Minibinder variants against a Halomonadaceae Bro-N domain-containing protein

Target sequence: MNSMIALNFLPQDQINLSHSHEKNELKRYRWLALTFLPFDSSISSLMSAIGLECVRRLLSLQEIARKMELEACIDTDNFEKLPLVKTNSQHFFVVDKTMGYQFLARAEEAAQESCSFYRWLLETNATPELHRTLFDFVTQKDSEYLVLQECREQWSMIRSL

Starting binder: SEEDLKLVSESDIDLLKFLIEEVMGDIDYLKEEIAKSDDDEKYSEEEKENAKEADKEIKELFKEFKDLKSKKLITKKVYRRLAKKLGKIADLVF

Predicted complex (target, then binder):
Amino acid sequence: MNSMIALNFLPQDQINLSHSHEKNELKRYRWLALTFLPFDSSISSLMSAIGLECVRRLLSLQEIARKMELEACIDTDNFEKLPLVKTNSQHFFVVDKTMGYQFLARAEEAAQESCSFYRWLLETNATPELHRTLFDFVTQKDSEYLVLQECREQWSMIRSL
Amino acid sequence: SEEDLKLVSESDIDLLKFLIEEVMGDIDYLKEEIAKSDDDEKYSEEEKENAKEADKEIKELFKEFKDLKSKKLITKKVYRRLAKKLGKIADLVF
């Protein structure tokens, strides 16, 4: 009973969950790139680069789905409105270092959550064809998390407000 | 300040161009979705008007960007102004 519930994900469900997750991650990083652009173009560039890695993972998911004849499980039409990253203010942009630190801290947390999401999929995966893809995604997300952590830590050196 | 008058790097210019083009593509996609949905009431009149305004403004921004780039006039101060315009356009529709 419990092992059947724990292994209840079909390959199409794992692919669809991963694809939906990466689409949301792409939207988030794209928004962060815009949000930081007037304040710190280096951080904006980092967010944009991580966003491009999300695109590469989406393409990898499409390719493995094609090889497994599961392409119908992927919603390819979901490029509608990007969700705005809400702040606690009327400001759309990072305007000072305190706000930048808050956005970096949230980005680091979300990257850690994304890595944990793929670790969970990898650890519960019963489909050998998906193993390499999920393992690669865990590795990539962990690297992105560590880069974001270092970025936030550099900002903590000047957080004596 | 004097730092504000320095020209930004080529990589910064490439980043701004890339982000302008991404927003422009999203606005184009949104306009197509609005056109498909005229009889579905999926989009409010405000959302439809904001999409038209954003389309006009992103095209004007891209033209201004190209003109300033060709004249080598993109200082840090100009860069921040263009970046803020881009973000405000995105905020209209996303």

All structures and binding effects described here were predicted by computation, not measured.

1. Asparagine in place of Glu33, in the binder's first helix, was a predicted gain for binding. The glutamate had no steady contact, while the asparagine grazed target Glu80; elsewhere, binder Glu22 stopped packing against target Arg30. Removing a negative charge near Glu80 may have eased repulsion. This variant became the incumbent, the best design so far.

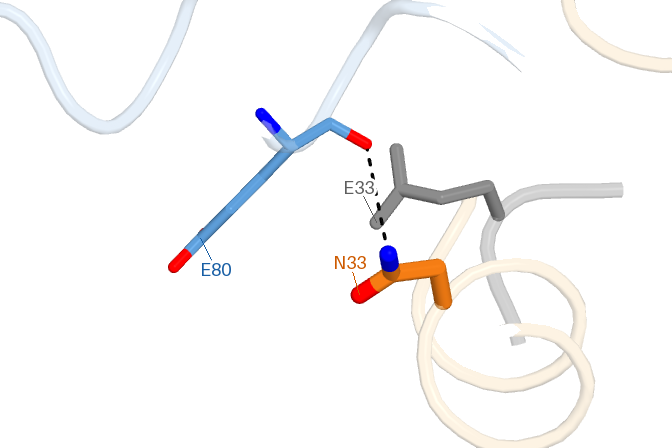
Asparagine in place of Glu33 near target Glu80, with the old side chain gray, the new one orange and target residues blue. Throughout, dashed lines are the polar contacts of just the one model drawn; some don't hold up in repeat predictions, and the text doesn't count them.

2. With alanine in place of Val8, methionine in place of Leu19, glutamine in place of Gly87 and tyrosine in place of Phe94, the variant was probably a stronger binder than the incumbent. Loop position 8 still had no steady contact, and Met19 kept the leucine's packing on target Ala33, Leu34 and Leu37. From the third helix, Gln87 reached where glycine could not, hydrogen-bonding to the backbone of target Leu34 and packing on Pro38 and Phe93. The terminal Tyr94 brushed target Pro83, whereas phenylalanine had rested on Arg30. Gln87 was a plausible but untested source of the gain, and all four mutations were carried forward.

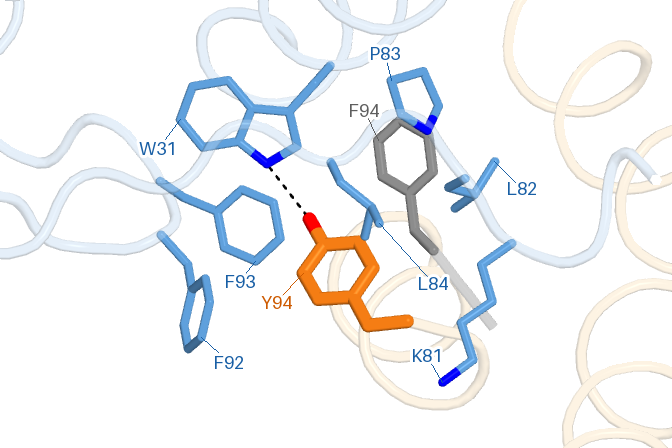
Tyrosine in place of Phe94, with target residues including Trp31, Pro83 and Leu84.

3. The variant with isoleucine in place of Arg80 and histidine in place of Leu86, both in the third helix, looked like a far worse binder in the prediction. No reliable complex emerged. Arg80 had only skimmed target Pro38, but Leu86 had packed on target Leu34, so a polar ring at that hydrophobic contact was the likelier problem.

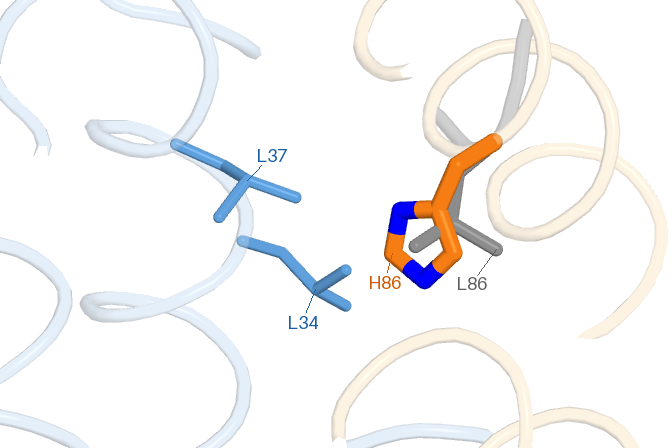
Histidine in place of Leu86, overlaid on the earlier pose, with target Leu34 and Leu37.

4. With valine in place of Ala8, glutamine in place of Glu22, glycine in place of Ala83 and alanine in place of Gln87, predicted engagement with the target faded sharply. The binder shifted position, though residue 8 remained out of steady contact. Neutral Gln22 lost the salt bridge to target Arg30, and Gly83 lacked the methyl group that had packed on target Leu37 and Pro38. Ala87 exchanged the glutamine's hydrogen bond and packing for contact with target Phe92. Any of these losses could have contributed.

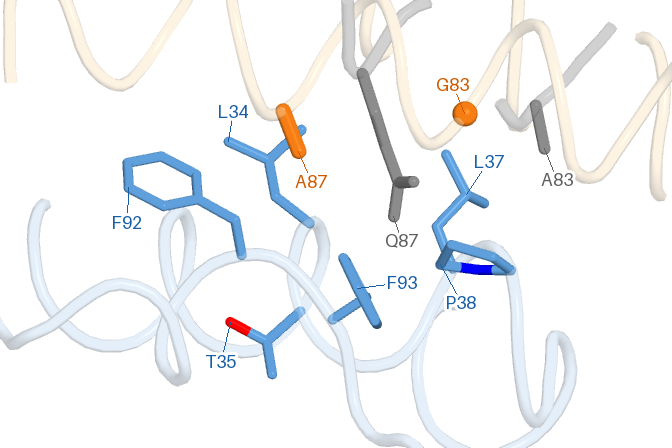
Alanine in place of Gln87 and glycine in place of Ala83, with target residues including Leu34, Leu37, Pro38 and Phe92.

5. With phenylalanine in place of Leu15 and lysine in place of Arg80, computed affinity seemed about the same as the incumbent's. In the first helix, Phe15 kept the leucine's packing on target Leu37, Ser44 and Ser45, and traded Ser41 for Ser48. Lys80 settled against target Pro38. The larger hydrophobic side chain apparently fitted without net benefit, and neither mutation was kept.

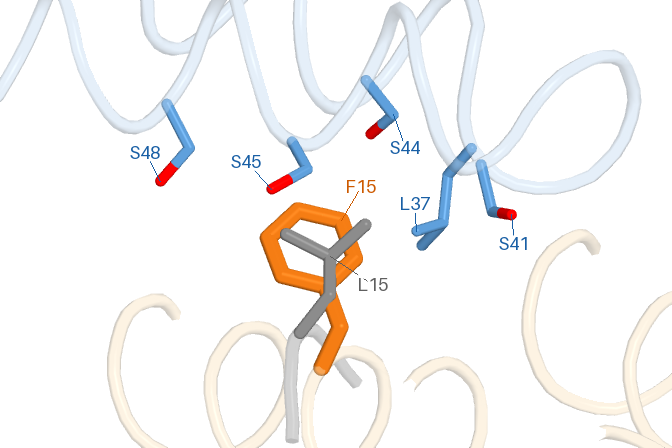
Phenylalanine in place of Leu15, with target Leu37, Ser41, Ser44, Ser45 and Ser48.

6. Isoleucine in place of Val23, in the first helix, was predicted to be roughly binding-neutral. Valine had packed on target Leu34, whereas isoleucine only brushed target Leu84. The extra carbon offered no evident advantage, and valine stayed.

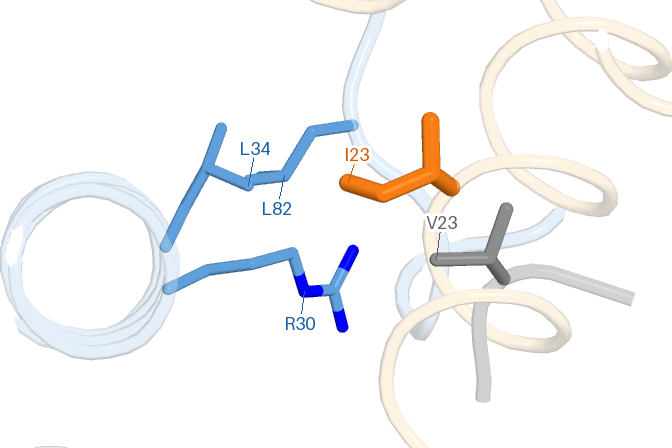
Isoleucine in place of Val23, with target Arg30, Leu34 and Leu82.

7. Versus the incumbent, the variant with methionine in place of Phe18 and valine in place of Tyr94 was probably about as good a binder. The first-helix phenylalanine had packed on target Ser48 and Leu52, while methionine just reached Ser48. Val94 packed on target His91 instead of grazing Pro83. The changes may have offset each other or simply mattered little; neither was retained.

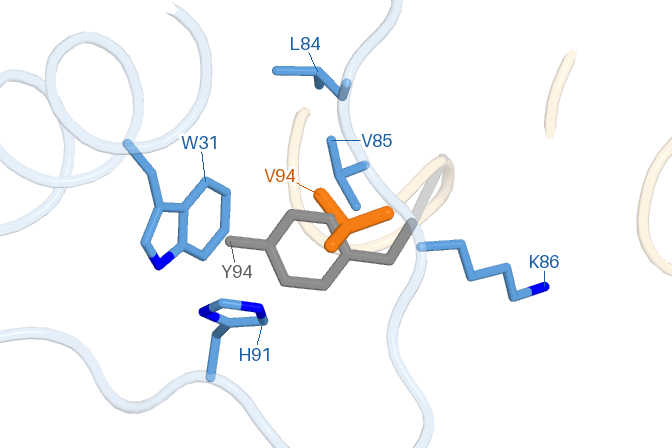
Valine in place of Tyr94, with the old binder overlaid on the new pose, near target Leu84, Lys86 and His91.

8. The variant with proline in place of Asp12 and glutamate in place of Leu86 looked like a much worse binder in the model. It had no dependable placement on the target. Proline could not supply the aspartate's hydrogen bond to target Ser41 and might have disturbed the first helix, while glutamate brought charge to the hydrophobic contact with target Leu34. Their effects could not be separated.

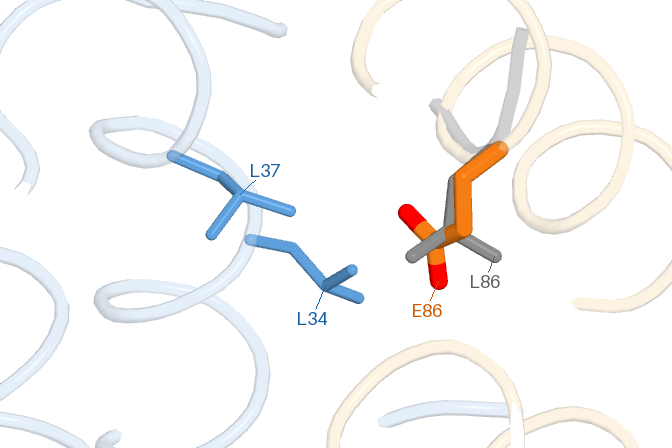
Glutamate in place of Leu86, overlaid on the earlier pose, with target Leu34 and Leu37.

9. With valine in place of Met19 and arginine in place of Tyr94, engagement likely fell steeply, and no convincing complex was predicted. Short, branched valine may have failed to span target Ala33, Leu34 and Leu37 as leucine and methionine had. Arginine also added charge where tyrosine had lightly touched target Pro83, so the cause remained uncertain.

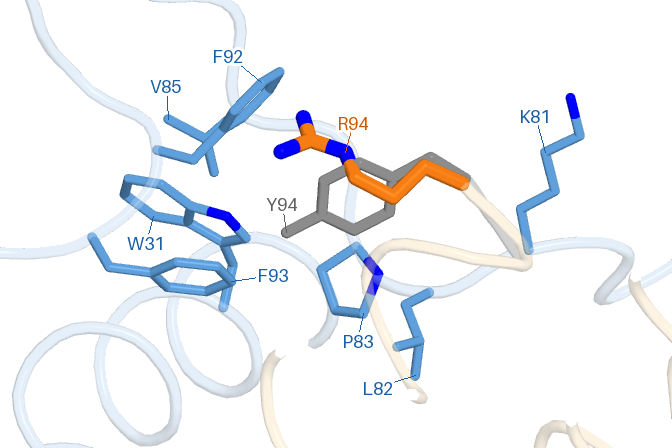
Arginine in place of Tyr94, overlaid on the earlier pose, with target residues including Trp31, Lys81 and Pro83.

10. With threonine in place of Arg80, predicted affinity appeared essentially unchanged. Both side chains only skimmed target Pro38, suggesting that this position needed neither length nor charge. That pointed further toward His86 as the difficulty in variant 3. Arginine was retained.

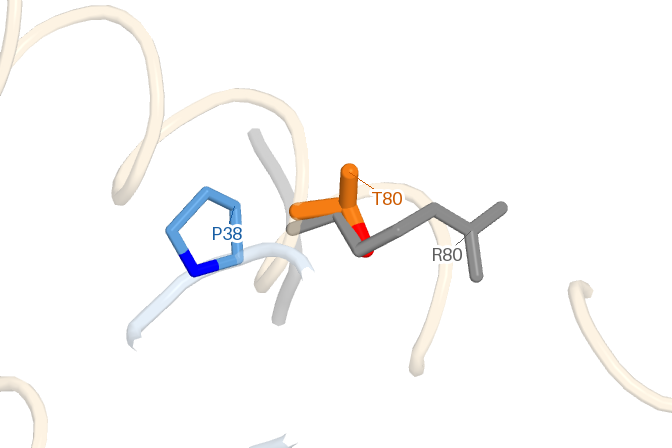
Threonine in place of Arg80, beside target Pro38.

11. Glutamine in place of Glu47, together with tryptophan in place of Tyr79, was a computed gain for binding. In the second helix, Gln47 hydrogen-bonded to the backbone of target Lys86, where glutamate had made no steady contact. In the third, Trp79 gave up the tyrosine's hydrogen bond to the backbone of target Leu37, but kept the packing on Leu37 and Ser41 and added Pro38. Binder Glu22 packed on target Arg30 again, and binder Tyr29 moved from target Phe79 to Lys81 and Pro83. The amide, the broader ring or both may have helped, and this variant became the incumbent.

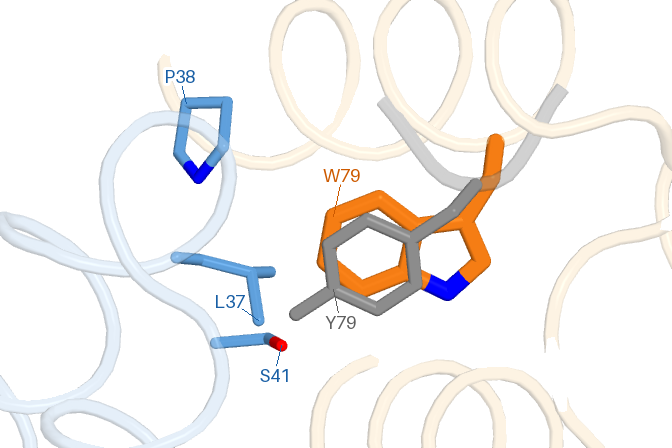
Tryptophan in place of Tyr79, with target Leu37, Pro38 and Ser41.

12. Versus the incumbent, the variant with asparagine in place of Gln87 was probably a far weaker binder. The prediction gave no trustworthy complex. Glutamine had hydrogen-bonded to the backbone of target Leu34 and Thr35 while packing on Pro38 and Phe93. An amide one carbon shorter may have fallen short of those partners and been buried unsatisfied, a cost the original glycine would not have paid.

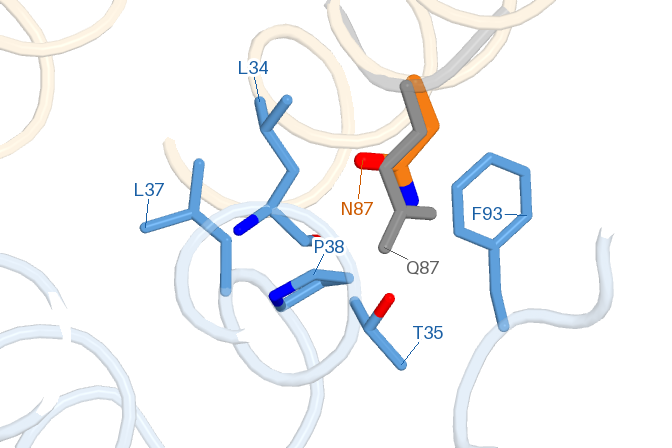
Asparagine in place of Gln87, overlaid on the earlier pose, with target residues including Leu34, Thr35 and Pro38.

13. The variant with phenylalanine in place of Tyr29, in the first helix, looked neither better nor worse in predicted binding. Both rings packed on target loop residues Asn78, Lys81, Leu82 and Pro83, so the hydroxyl seemed dispensable. Tyrosine stayed.

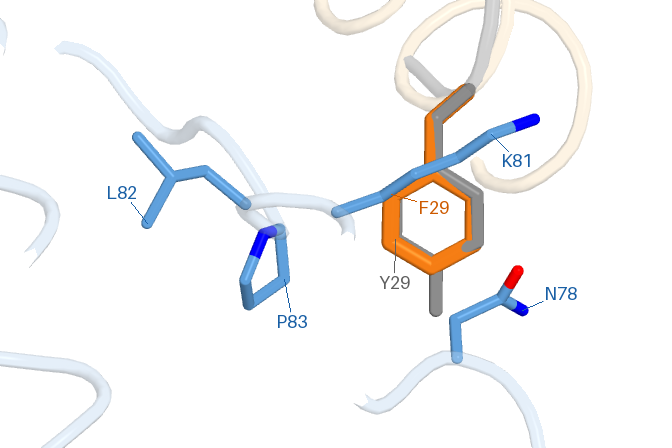
Phenylalanine in place of Tyr29, with target Asn78, Lys81, Leu82 and Pro83.

14. With tryptophan in place of both Met19 and Glu22, modelled engagement dropped greatly. Trp19 kept the methionine's partners, added target Arg30 and hydrogen-bonded to target Ser48. Trp22 packed on target Arg30 and Glu80 but could not form the salt bridge. Binder Asp26 also lost its salt bridge to Arg30, and binder Phe18 came away from target Ser48 and Leu52. The bulky rings seemingly displaced more useful interactions than they made.

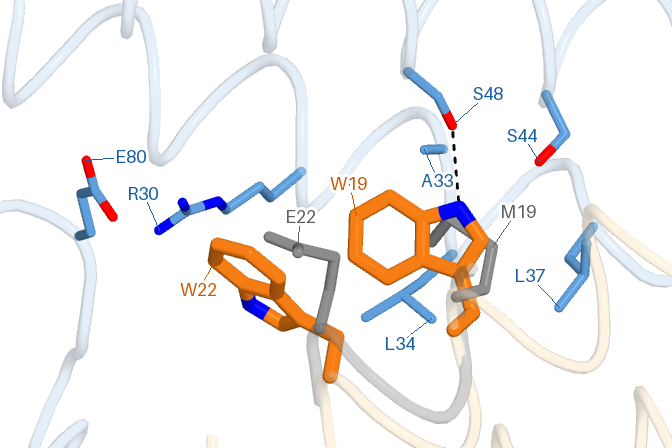
Tryptophan in place of Met19 and Glu22, with target residues including Arg30, Leu34, Ser48 and Glu80.

15. With threonine in place of Leu15, leucine in place of Trp79, glutamine in place of Asp91 and glutamate in place of Val93, computed affinity seemed far lower. No credible bound arrangement was found. The smaller residues at 15 and 79 presumably covered less of the surface around target Leu37. Late in the third helix, Gln91 lacked the charge for the aspartate's salt bridge to target Lys86, and Glu93 put charge where valine had packed on target Leu84. No single mutation could be blamed.

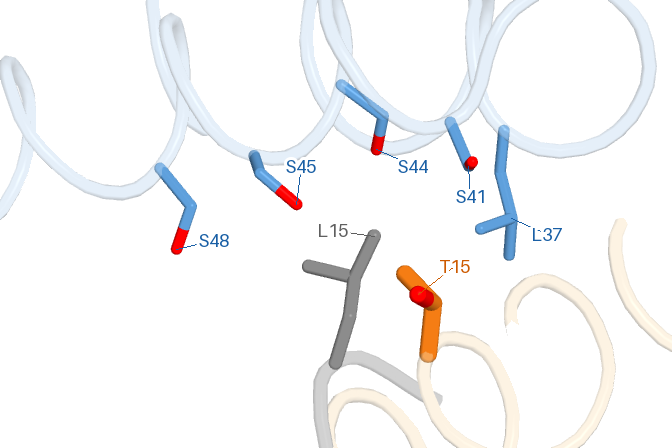
Threonine in place of Leu15, with target residues including Leu37, Ser41 and Ser44.

16. Glutamate in place of Gln87 was a large predicted loss for binding. The binder could not be placed with confidence. Although similar in size to glutamine, charged glutamate cannot donate hydrogen bonds, and it would probably have been unfavorable near the backbone carbonyls of target Leu34 and Thr35.

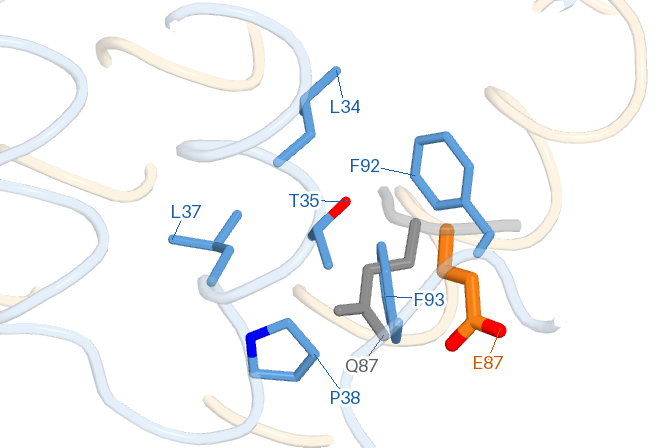
Glutamate in place of Gln87, with target residues including Leu34, Thr35, Pro38 and Phe93.

17. With alanine in place of Leu15, glutamine in place of Glu22, lysine in place of Leu86 and arginine in place of Ala90, the variant was probably much weaker than the incumbent. Its predicted placement was unreliable. The mutations shrank a side chain that had packed on target Leu37, removed a charge paired with target Arg30, and put positive charges at third-helix positions that had rested on target Leu34. Each was a plausible contributor.

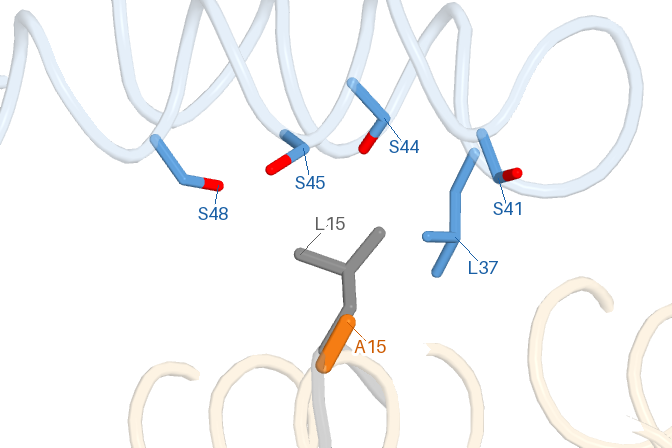
Alanine in place of Leu15, overlaid on the earlier pose, with target residues including Leu37, Ser44 and Ser45.

18. The variant with serine in place of Leu16, in the first helix, looked like a far poorer binder by prediction. No well-defined complex resulted. Leucine had only grazed target Leu37, so its contacts did not explain the drop; it may have supported the binder's own fold.

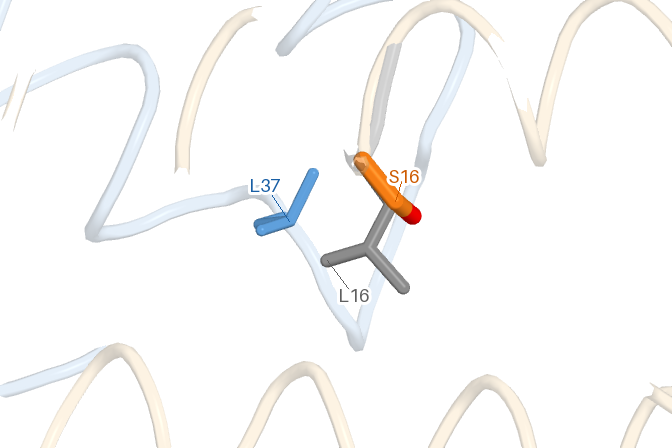
Serine in place of Leu16, overlaid on the earlier pose, with target Leu37.

The best design was variant 11, which combined the mutations of variants 1, 2 and 11. It had a confidently modelled interface and was predicted to bind far better than the starting design.

Final binder: SEEDLKLASESDIDLLKFMIEEVMGDIDYLKENIAKSDDDEKYSEEQKENAKEADKEIKELFKEFKDLKSKKLITKKVWRRLAKKLQKIADLVY

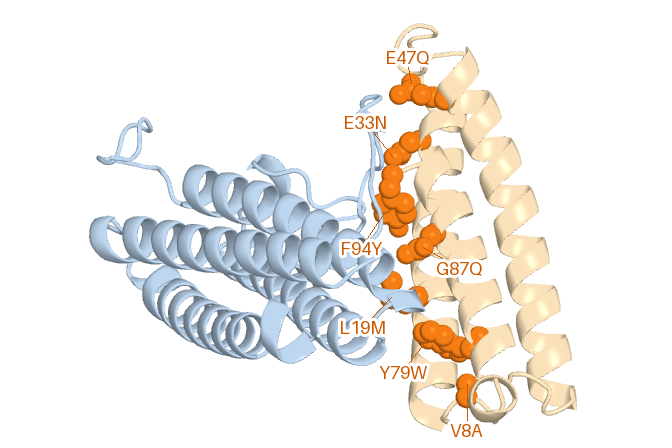
The final complex, with the target pale blue, the binder pale orange and side chains that differ from the start as orange spheres.

Overall, the predictions favored nonpolar cover for target Leu34, Leu37 and Pro38: leucine or phenylalanine at binder position 15, methionine or leucine at 19, a large aromatic at 79, leucine at 86 and alanine at 83 and 90. Around this patch they favored glutamine at 87 to reach the target backbone, acidic residues at 22 and 26 for target Arg30, and an aromatic ring at 29 for the target loop. Binder Asp12 at target Ser41, and binder Gln47 and Asp91 at target Lys86, supplied further polar contacts, though none was tested alone. Position 80 was tolerant. The clearest things to avoid were asparagine or glutamate at 87 and serine at 16. Evidence from combined mutations also argued against polar residues at 86, small ones at 15, valine or tryptophan at 19, and loss of the charge at 22.